Interviewer: The target is a DUF3558 domain-containing protein from Nakamurella, possibly just one domain of it: MITAGAATALPATVGAWAGPSSSTGPGTIYTQGNSTVIVSFLAGSSFNGVAANVSEQQTSTAAGICGSTSVASNLTCYLRTADGVLNLSADAGDTPLPQLVNFADELTSTLGTT

The starting binder is a nanobody: QVQLQESGGGLVQPGGSLRLSCAASGSIESFITVGWYRQDPGKGRELVALITNDDGTKYAGSVKGRFTISRDNAKNTVYLEMSSLKPEDTAVYYCNAKRLTPGFLILTFWGQGTQVTVSS

Structure prediction before any mutation:
Amino acid sequence: MITAGAATALPATVGAWAGPSSSTGPGTIYTQGNSTVIVSFLAGSSFNGVAANVSEQQTSTAAGICGSTSVASNLTCYLRTADGVLNLSADAGDTPLPQLVNFADELTSTLGTT
Amino acid sequence: QVQLQESGGGLVQPGGSLRLSCAASGSIESFITVGWYRQDPGKGRELVALITNDDGTKYAGSVKGRFTISRDNAKNTVYLEMSSLKPEDTAVYYCNAKRLTPGFLILTFWGQGTQVTVSS
Repeated sequence: MITAGAATALPATVGAWAGPSSSTGPGTIYTQGNSTVIVSFLAGSSFNGVAANVSEQQTSTAAGICGSTSVASNLTCYLRTADGVLNLSADAGDTPLPQLVNFADELTSTLGTT
Repeated sequence: QVQLQESGGGLVQPGGSLRLSCAASGSIESFITVGWYRQDPGKGRELVALITNDDGTKYAGSVKGRFTISRDNAKNTVYLEMSSLKPEDTAVYYCNAKRLTPGFLILTFWGQGTQVTVSS
């Protein structure tokens, strides 16, 4: 699982993904080419409680799971952290699921695990 | 329910200028991003420009220095000012907006598109 405290200061880049673009709001925005992923830290959330939202196209990642809701274009990942859950949100129309899965693993590696 | 309406497309000569508008039926301040994509026939959509809720901007390399994205929150409208237009800018331009729900799921809205044709 991702190290406690690592998600409170998200990195300026994740592999080839550029972010943060500047945000004091609920999400941190990462872009690569045509793709956009929005990262939100759910402090104190239970992974098992939120992972049920991944109902379709379920794909395991190093720290969690990606897939879609019952709406196929609504892509999400949930990554385990020692102090909560990272939520990754994307739209399949501009961000294919394989790219979101790759981002999830690159973010996990960048933040570190314990 | 949000609706996005593009306008301002048309036929223009190379070197010309156009201003695209994307008017939202609700507050654009509620969107985490608003952007413009373009699409040639038979190809995927390309991100052209993106503006965040904190006025951060990003541009495709092919349009940097020629295109400017901006927003007017009072009018609930995002603009794409296009100058020094080239034939390769010919495409259908789509407005895209993303909102993050309280449950941290993304909601995405697309306009119907507006045609830009750059032809001598």

Numbering runs sequentially along each chain. Where do they meet?

Designer: On a face of target strands bordered by loops. The binder's CDR1 and CDR2 gather around target Ile29, CDR3 lies across target Ile38, Leu42 and Ser89, and the framework reaches target Asn34 and Asp94. All structures and effects on binding here are computed, not measured. Each trial is compared with the reference, the best design so far.

Interviewer: Binder Leu50, in CDR2, only grazes target Thr31. How does L50S affect affinity?

Designer: Predicted affinity falls sharply, and no reliable binding pose emerges. So light a contact hardly explains that; perhaps leucine's nonpolar bulk supports the surrounding binder surface.

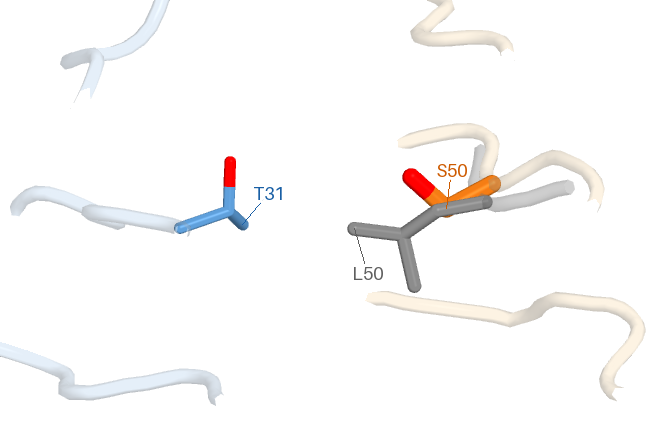
L50S beside target Thr31, with the old side chain gray, the new one orange and target residues blue. Each close-up shows one of several predicted models, with close polar atoms joined by dashes; the text follows the consensus of the predictions, so the two can differ.

Interviewer: Binder Thr33, in CDR1, rests against target Ile29. Is T33S beneficial?

Designer: No, it is predicted to be highly detrimental, leaving the pose uncertain. Serine lacks threonine's methyl group, which may suit the greasy isoleucine, though the loss is large for so small a change.

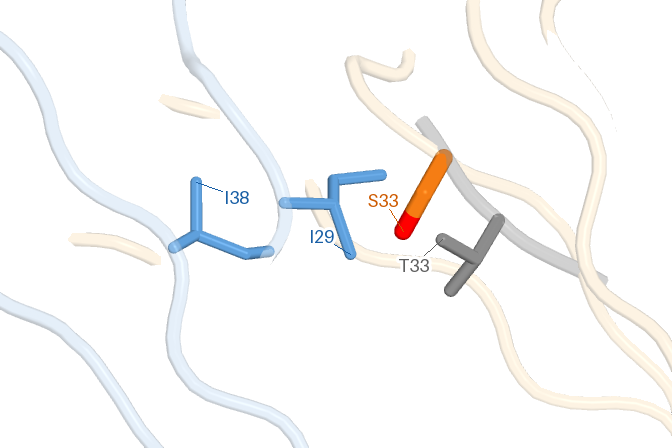
T33S with target Ile29 and Ile38.

Interviewer: Binder Asn96, at the base of CDR3, has no lasting target contact. Would N96D disrupt binding?

Designer: Yes, severely in the prediction, with no dependable pose. An added negative charge near target Asp94 might be repelled, but no contact establishes that.

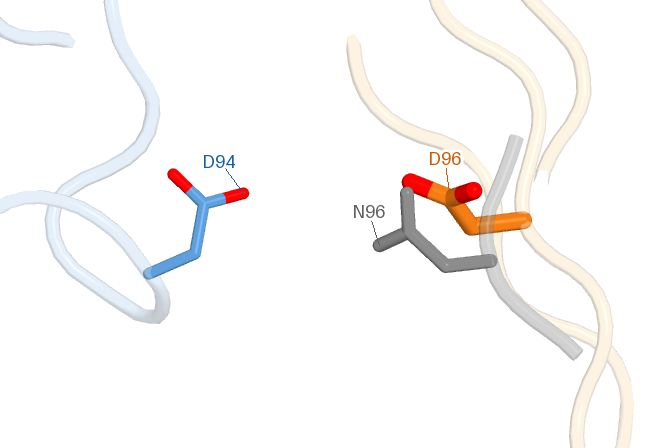
N96D with target Asp94.

Interviewer: Binder Phe104, in CDR3, lies against target Ser40 and Leu42, its backbone hydrogen-bonding to target Asn87 and Ser89. Would F104P be worth keeping?

Designer: No, predicted binding declines steeply and the binder cannot be placed with confidence. Proline removes both the aromatic ring and the backbone NH, and either loss could matter. The starting design remains the reference.

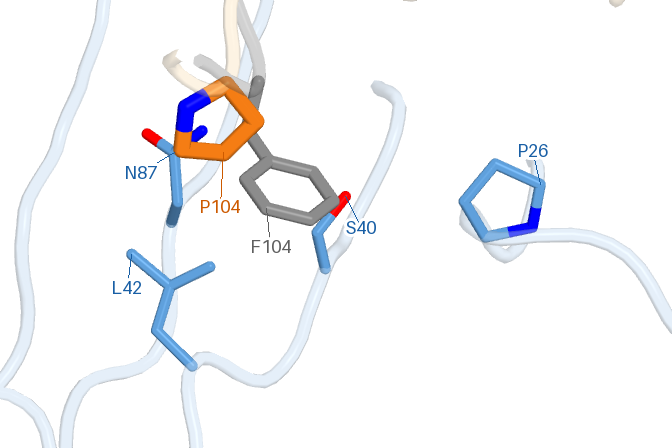
F104P, laid onto the earlier design's pose, with target Pro26, Ser40, Leu42 and Asn87.

Interviewer: Binder Asp54, in CDR2, hydrogen-bonds to the backbone of target Thr24. The D54G variant and the reference bind about equally: true or false?

Designer: False; the variant is predicted to bind far better and becomes the reference. Binder Gly54 and Gly56 make backbone hydrogen bonds to target Ser22, and binder Thr52 meets target Pro20, although binder Tyr37 loses target Asp94 and binder Lys58 eases off target Thr31. Glycine's flexibility probably lets CDR2 settle against this target loop.

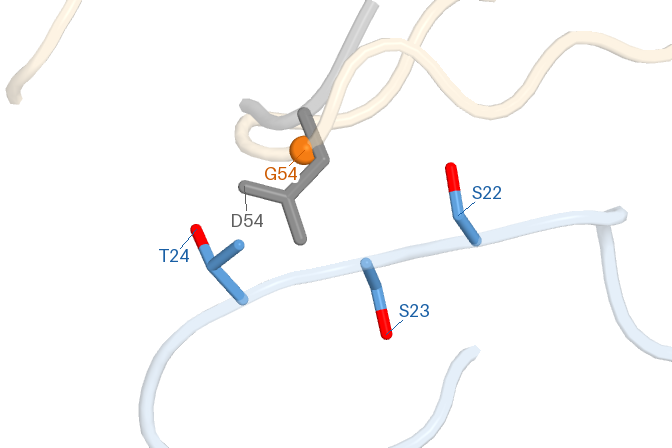
D54G with target Ser22, Ser23 and Thr24.

Interviewer: In CDR3, binder Leu105 leans on target Thr69, and binder Thr108 now just brushes target Asp91. What does L105F/T108S do to affinity?

Designer: Predicted affinity increases, and both mutations are carried forward. Binder Phe105 spreads across target Asn53, Thr69, Val71 and Asn74, while binder Ser108 hydrogen-bonds to target Asp91. Binder Ile106 gains a backbone bond to target Ser89, though binder Gly56 loses its bond. A broader ring and a compact hydroxyl both seem apt, but I cannot divide the credit.

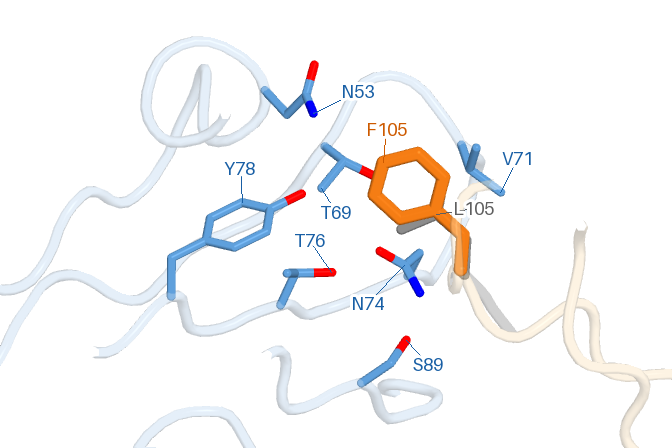
L105F with target Asn53, Thr69, Val71, Asn74, Thr76, Tyr78 and Ser89.

Interviewer: Binder Ile32, in CDR1, contacts target Gly27, Ile29 and Ile38, and binder Ser108 has that bond to target Asp91. Does I32V/S108Y help engagement?

Designer: No, the pair is predicted to be very damaging, and no credible pose remains. Valine trims a nonpolar contact, and tyrosine may be too large for serine's place. This trial alone cannot separate them.

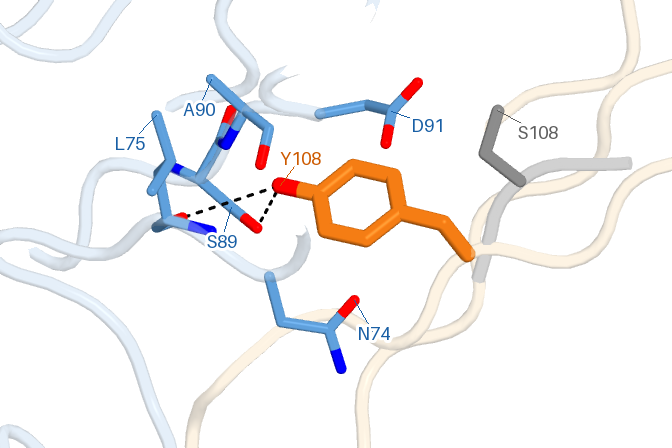
S108Y with target Asn74, Leu75, Ser89, Ala90 and Asp91.

Interviewer: Back to binder Leu50 and its faint contact with target Thr31. Would L50F disrupt binding?

Designer: No, modelled binding looks undisturbed, and the reference stands. The ring reaches target Pro20 and Thr31, and binder Thr57 gains a backbone bond to target Ser21, but binder Thr33 loses target Ile29. Given the serine result, this position seems to need nonpolar bulk, with nothing gained beyond leucine.

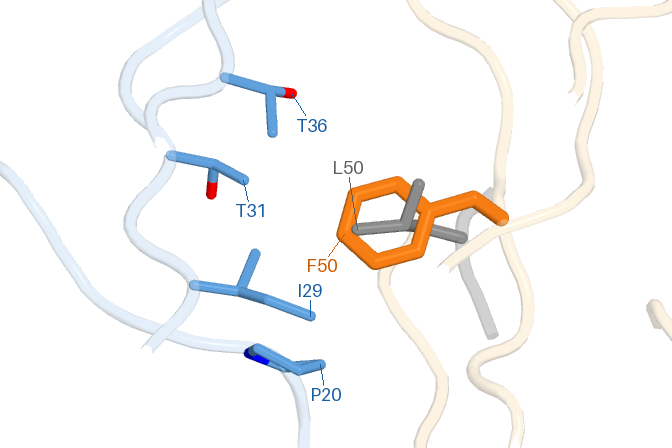
L50F with target Pro20, Ile29, Thr31 and Thr36.

Interviewer: Binder Lys58, in CDR2, skims target Ala18, Gly19 and Thr31. Is K58S worth adopting?

Designer: Not especially; predicted binding barely changes. Serine stays lightly in touch with target Thr31, and binder Tyr37 regains its hydrogen bond to target Asp94. Lysine's length and charge appear dispensable.

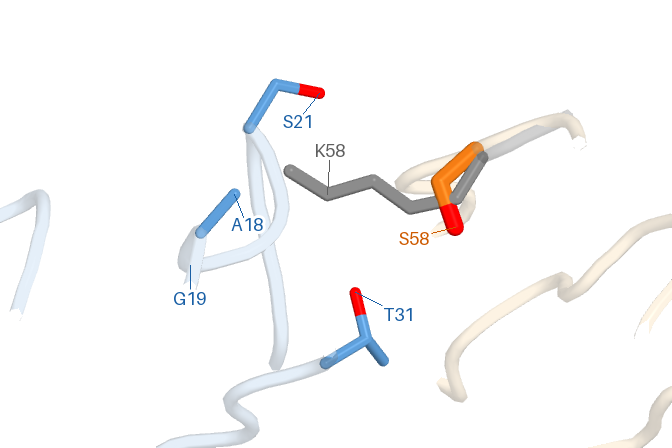
K58S with target Ala18, Gly19, Ser21 and Thr31.

Interviewer: Take binder Thr33, against target Ile29, together with that loosely engaged Lys58. T33M/K58L binds about as well as the reference: true or false?

Designer: True, as predicted, so neither is kept. Methionine holds target Ile29 and extends to Thr36, while leucine only brushes target Thr31. Methionine may supply nonpolar contact that serine could not at binder position 33.

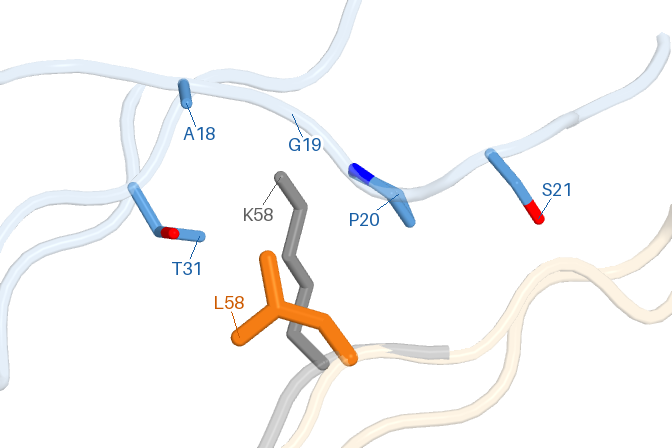
K58L with target Ala18, Gly19, Pro20, Ser21 and Thr31.

Interviewer: Binder Gly103, in CDR3, makes glancing contact with target Asn87. How would you evaluate G103L?

Designer: Predicted affinity increases, making this the new reference. Leucine itself still hardly meets target Asn87, so direct contact does not explain the gain. Binder Tyr37 hydrogen-bonds to target Asp94, and the backbone bond of binder Ile106 moves from target Ser89 to Asn74. Both shifts also appeared in neutral trials, so I can only suggest that replacing glycine steadies CDR3.

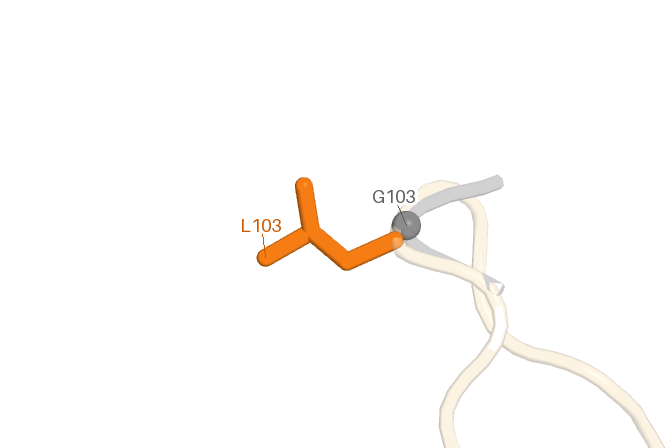
G103L, with no target residue close enough to be drawn.

Interviewer: The binder's own Asn53, in CDR2, sits against target Thr24 and hydrogen-bonds to its backbone. Can N53L be called beneficial?

Designer: No, it is predicted to be inconsequential, and is not adopted. Leucine only skims target Thr24 and Gly25, and binder Thr52 loses a bond to target Ser22. Binder Ile32 and Leu100 take over target Pro26 from binder Phe104, which may compensate.

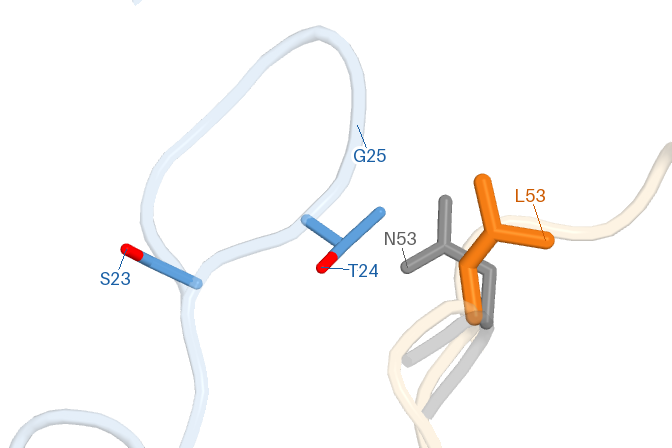
N53L with target Ser23, Thr24 and Gly25.

Interviewer: Binder Ile32 now nestles against target Ile29 and Ile38. Would I32T disrupt binding?

Designer: No, computed binding holds about level, so the reference stays. Threonine keeps both isoleucine contacts, although framework Arg45 of the binder loses its backbone bond to target Asn34. A smaller branched side chain seems sufficient, even with a hydroxyl.

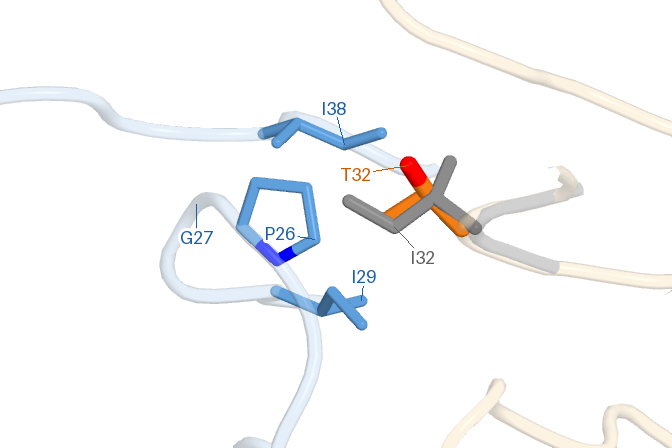
I32T with target Pro26, Gly27, Ile29 and Ile38.

Interviewer: Binder Gly56, in CDR2, is now only just in contact with target Ser22. Would G56S be worth keeping?

Designer: Not particularly; expected binding hardly moves. Serine hydrogen-bonds to both the backbone and side chain of target Ser22, but such bonds may merely replace ones made with water.

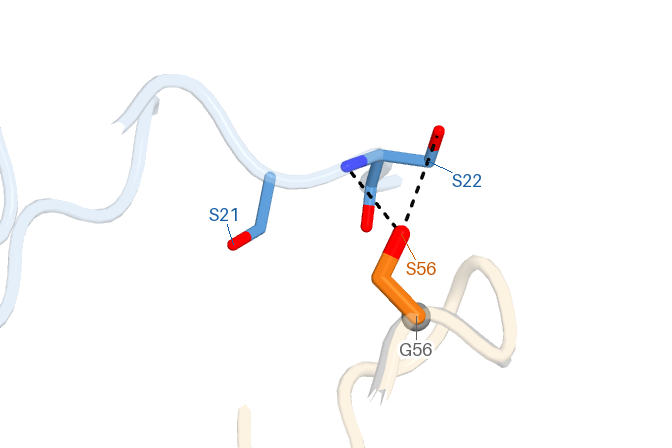
G56S with target Ser21 and Ser22.

Interviewer: At that same lightly touching glycine, G56A binds about as well as the reference: true or false?

Designer: True, the predictions are about equal, and glycine stays. Alanine grazes target Ser21 and Ser22. Small side chains apparently fit here whether or not they hydrogen-bond.

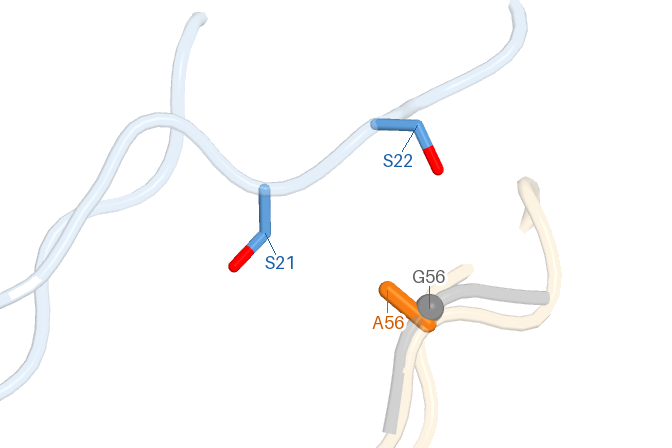
G56A with target Ser21 and Ser22.

Interviewer: Return to binder Ile32, against target Ile29 and Ile38. What is the effect of I32V alone?

Designer: There is no discernible effect on predicted affinity, and it is not kept. Valine retains target Ile38 and trades Ile29 for Pro26, which binder Phe104 releases. This points to S108Y as the likelier cause of the earlier pair's collapse, although the reference has since gained G103L.

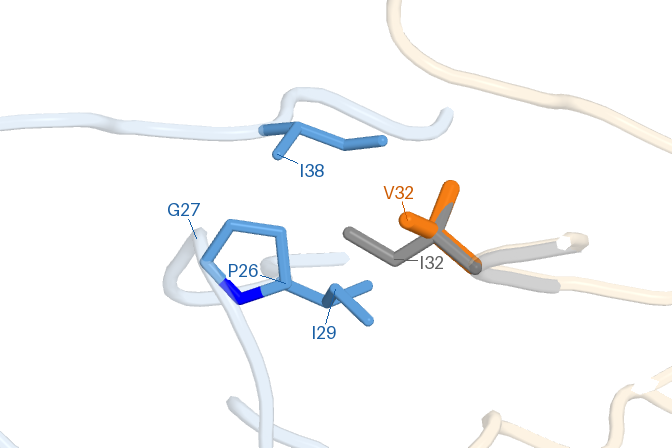
I32V with target Pro26, Gly27, Ile29 and Ile38.

Interviewer: Binder Leu107, in CDR3, presses against target Val71. Is L107G beneficial?

Designer: No, it is predicted to be detrimental, and leucine stays. Glycine makes no lasting contact, binder Phe105 also loses target Val71, and binder Ile106 shifts from target Ile38 toward Asn74 and Asp91. Binder Tyr37 loses its bond to target Asp94 too. Leucine probably both covers the valine and keeps its neighbors in position.

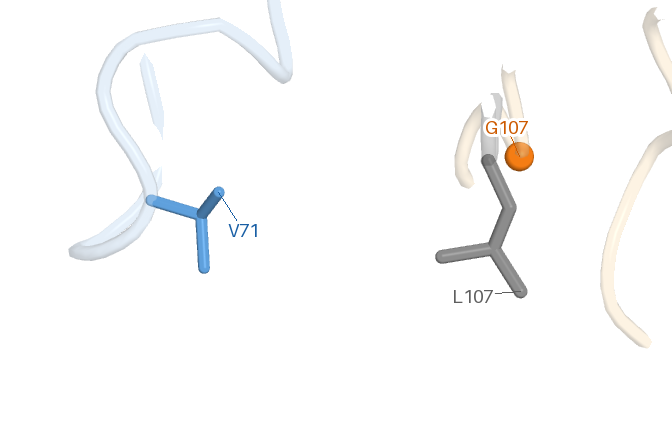
L107G with target Val71.

Interviewer: Binder Thr33 rests on target Ile29, and binder Gly56 brushes target Ser22. Would T33G/G56N disrupt binding?

Designer: Yes, predicted binding weakens, so the reference holds. Binder Gly33 scarcely reaches target Ile29. Binder Asn56 hydrogen-bonds to target Ser22, but binder Thr52 and Gly54 lose their bonds to it. Lost nonpolar contact or a displaced CDR2 could be responsible, and neither mutation is isolated. The contacts do not explain why this drop is milder than with T33S.

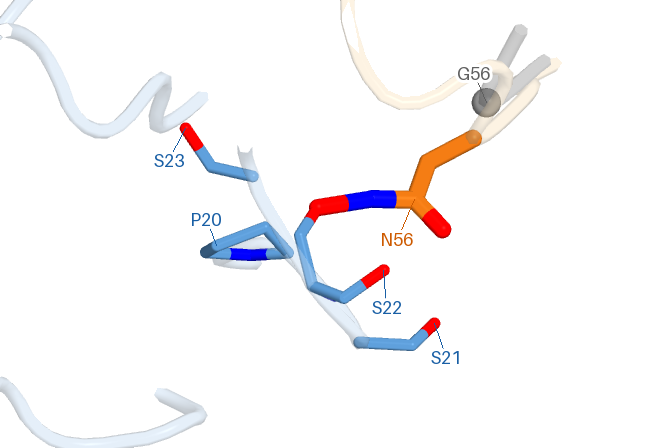
G56N with target Pro20, Ser21, Ser22 and Ser23.

Interviewer: Which design comes out best overall?

Designer: The one carrying D54G/G103L/L105F/T108S, which has a confidently modelled interface and is predicted to bind far better than the start: QVQLQESGGGLVQPGGSLRLSCAASGSIESFITVGWYRQDPGKGRELVALITNGDGTKYAGSVKGRFTISRDNAKNTVYLEMSSLKPEDTAVYYCNAKRLTPLFFILSFWGQGTQVTVSS

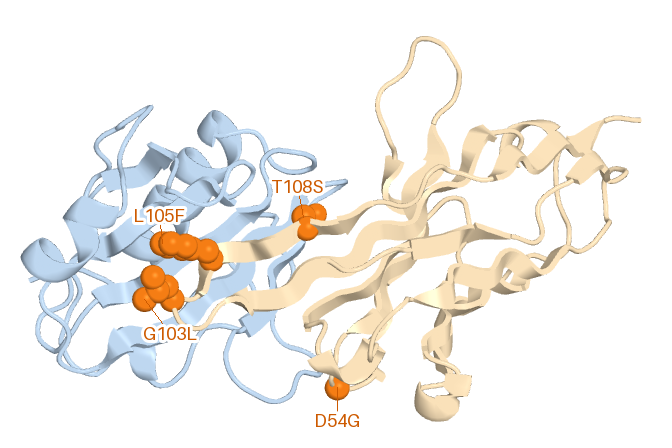
The whole final complex, with the target pale blue, the binder pale orange and side chains that differ from the start as orange spheres.

Interviewer: What does this target want from a binder?

Designer: The predictions favor a largely nonpolar CDR3 with backbone hydrogen bonds to target Ser89 and Asn74. Binder Phe104 covers target Pro26, Ser40 and Leu42, binder Ile106 meets target Ile38, and binder Leu107 covers target Val71. Binder Phe105, also on that valine, and Ser108, bonded to target Asp91, are favored as a pair. Leucine beats glycine at binder position 103, for uncertain reasons.

In CDR2, they favor glycine at 54, close to target Ser22, and a bulky nonpolar residue at 50. In CDR1, position 33 seems to need nonpolar contact with target Ile29. Binder Tyr37 and Lys98 engage target Asp94, and binder Arg45 and Leu47 hold target Asn34, though none of these was varied. Binder positions 32, 53, 56 and 58 tolerate some substitution without predicted gain, even when hydrogen bonds are added.

On the binder, the predictions argue against serine at 33 or 50, aspartate at 96, proline at 104, glycine at 107, the T33G/G56N pair and, probably, a side chain as large as tyrosine at 108.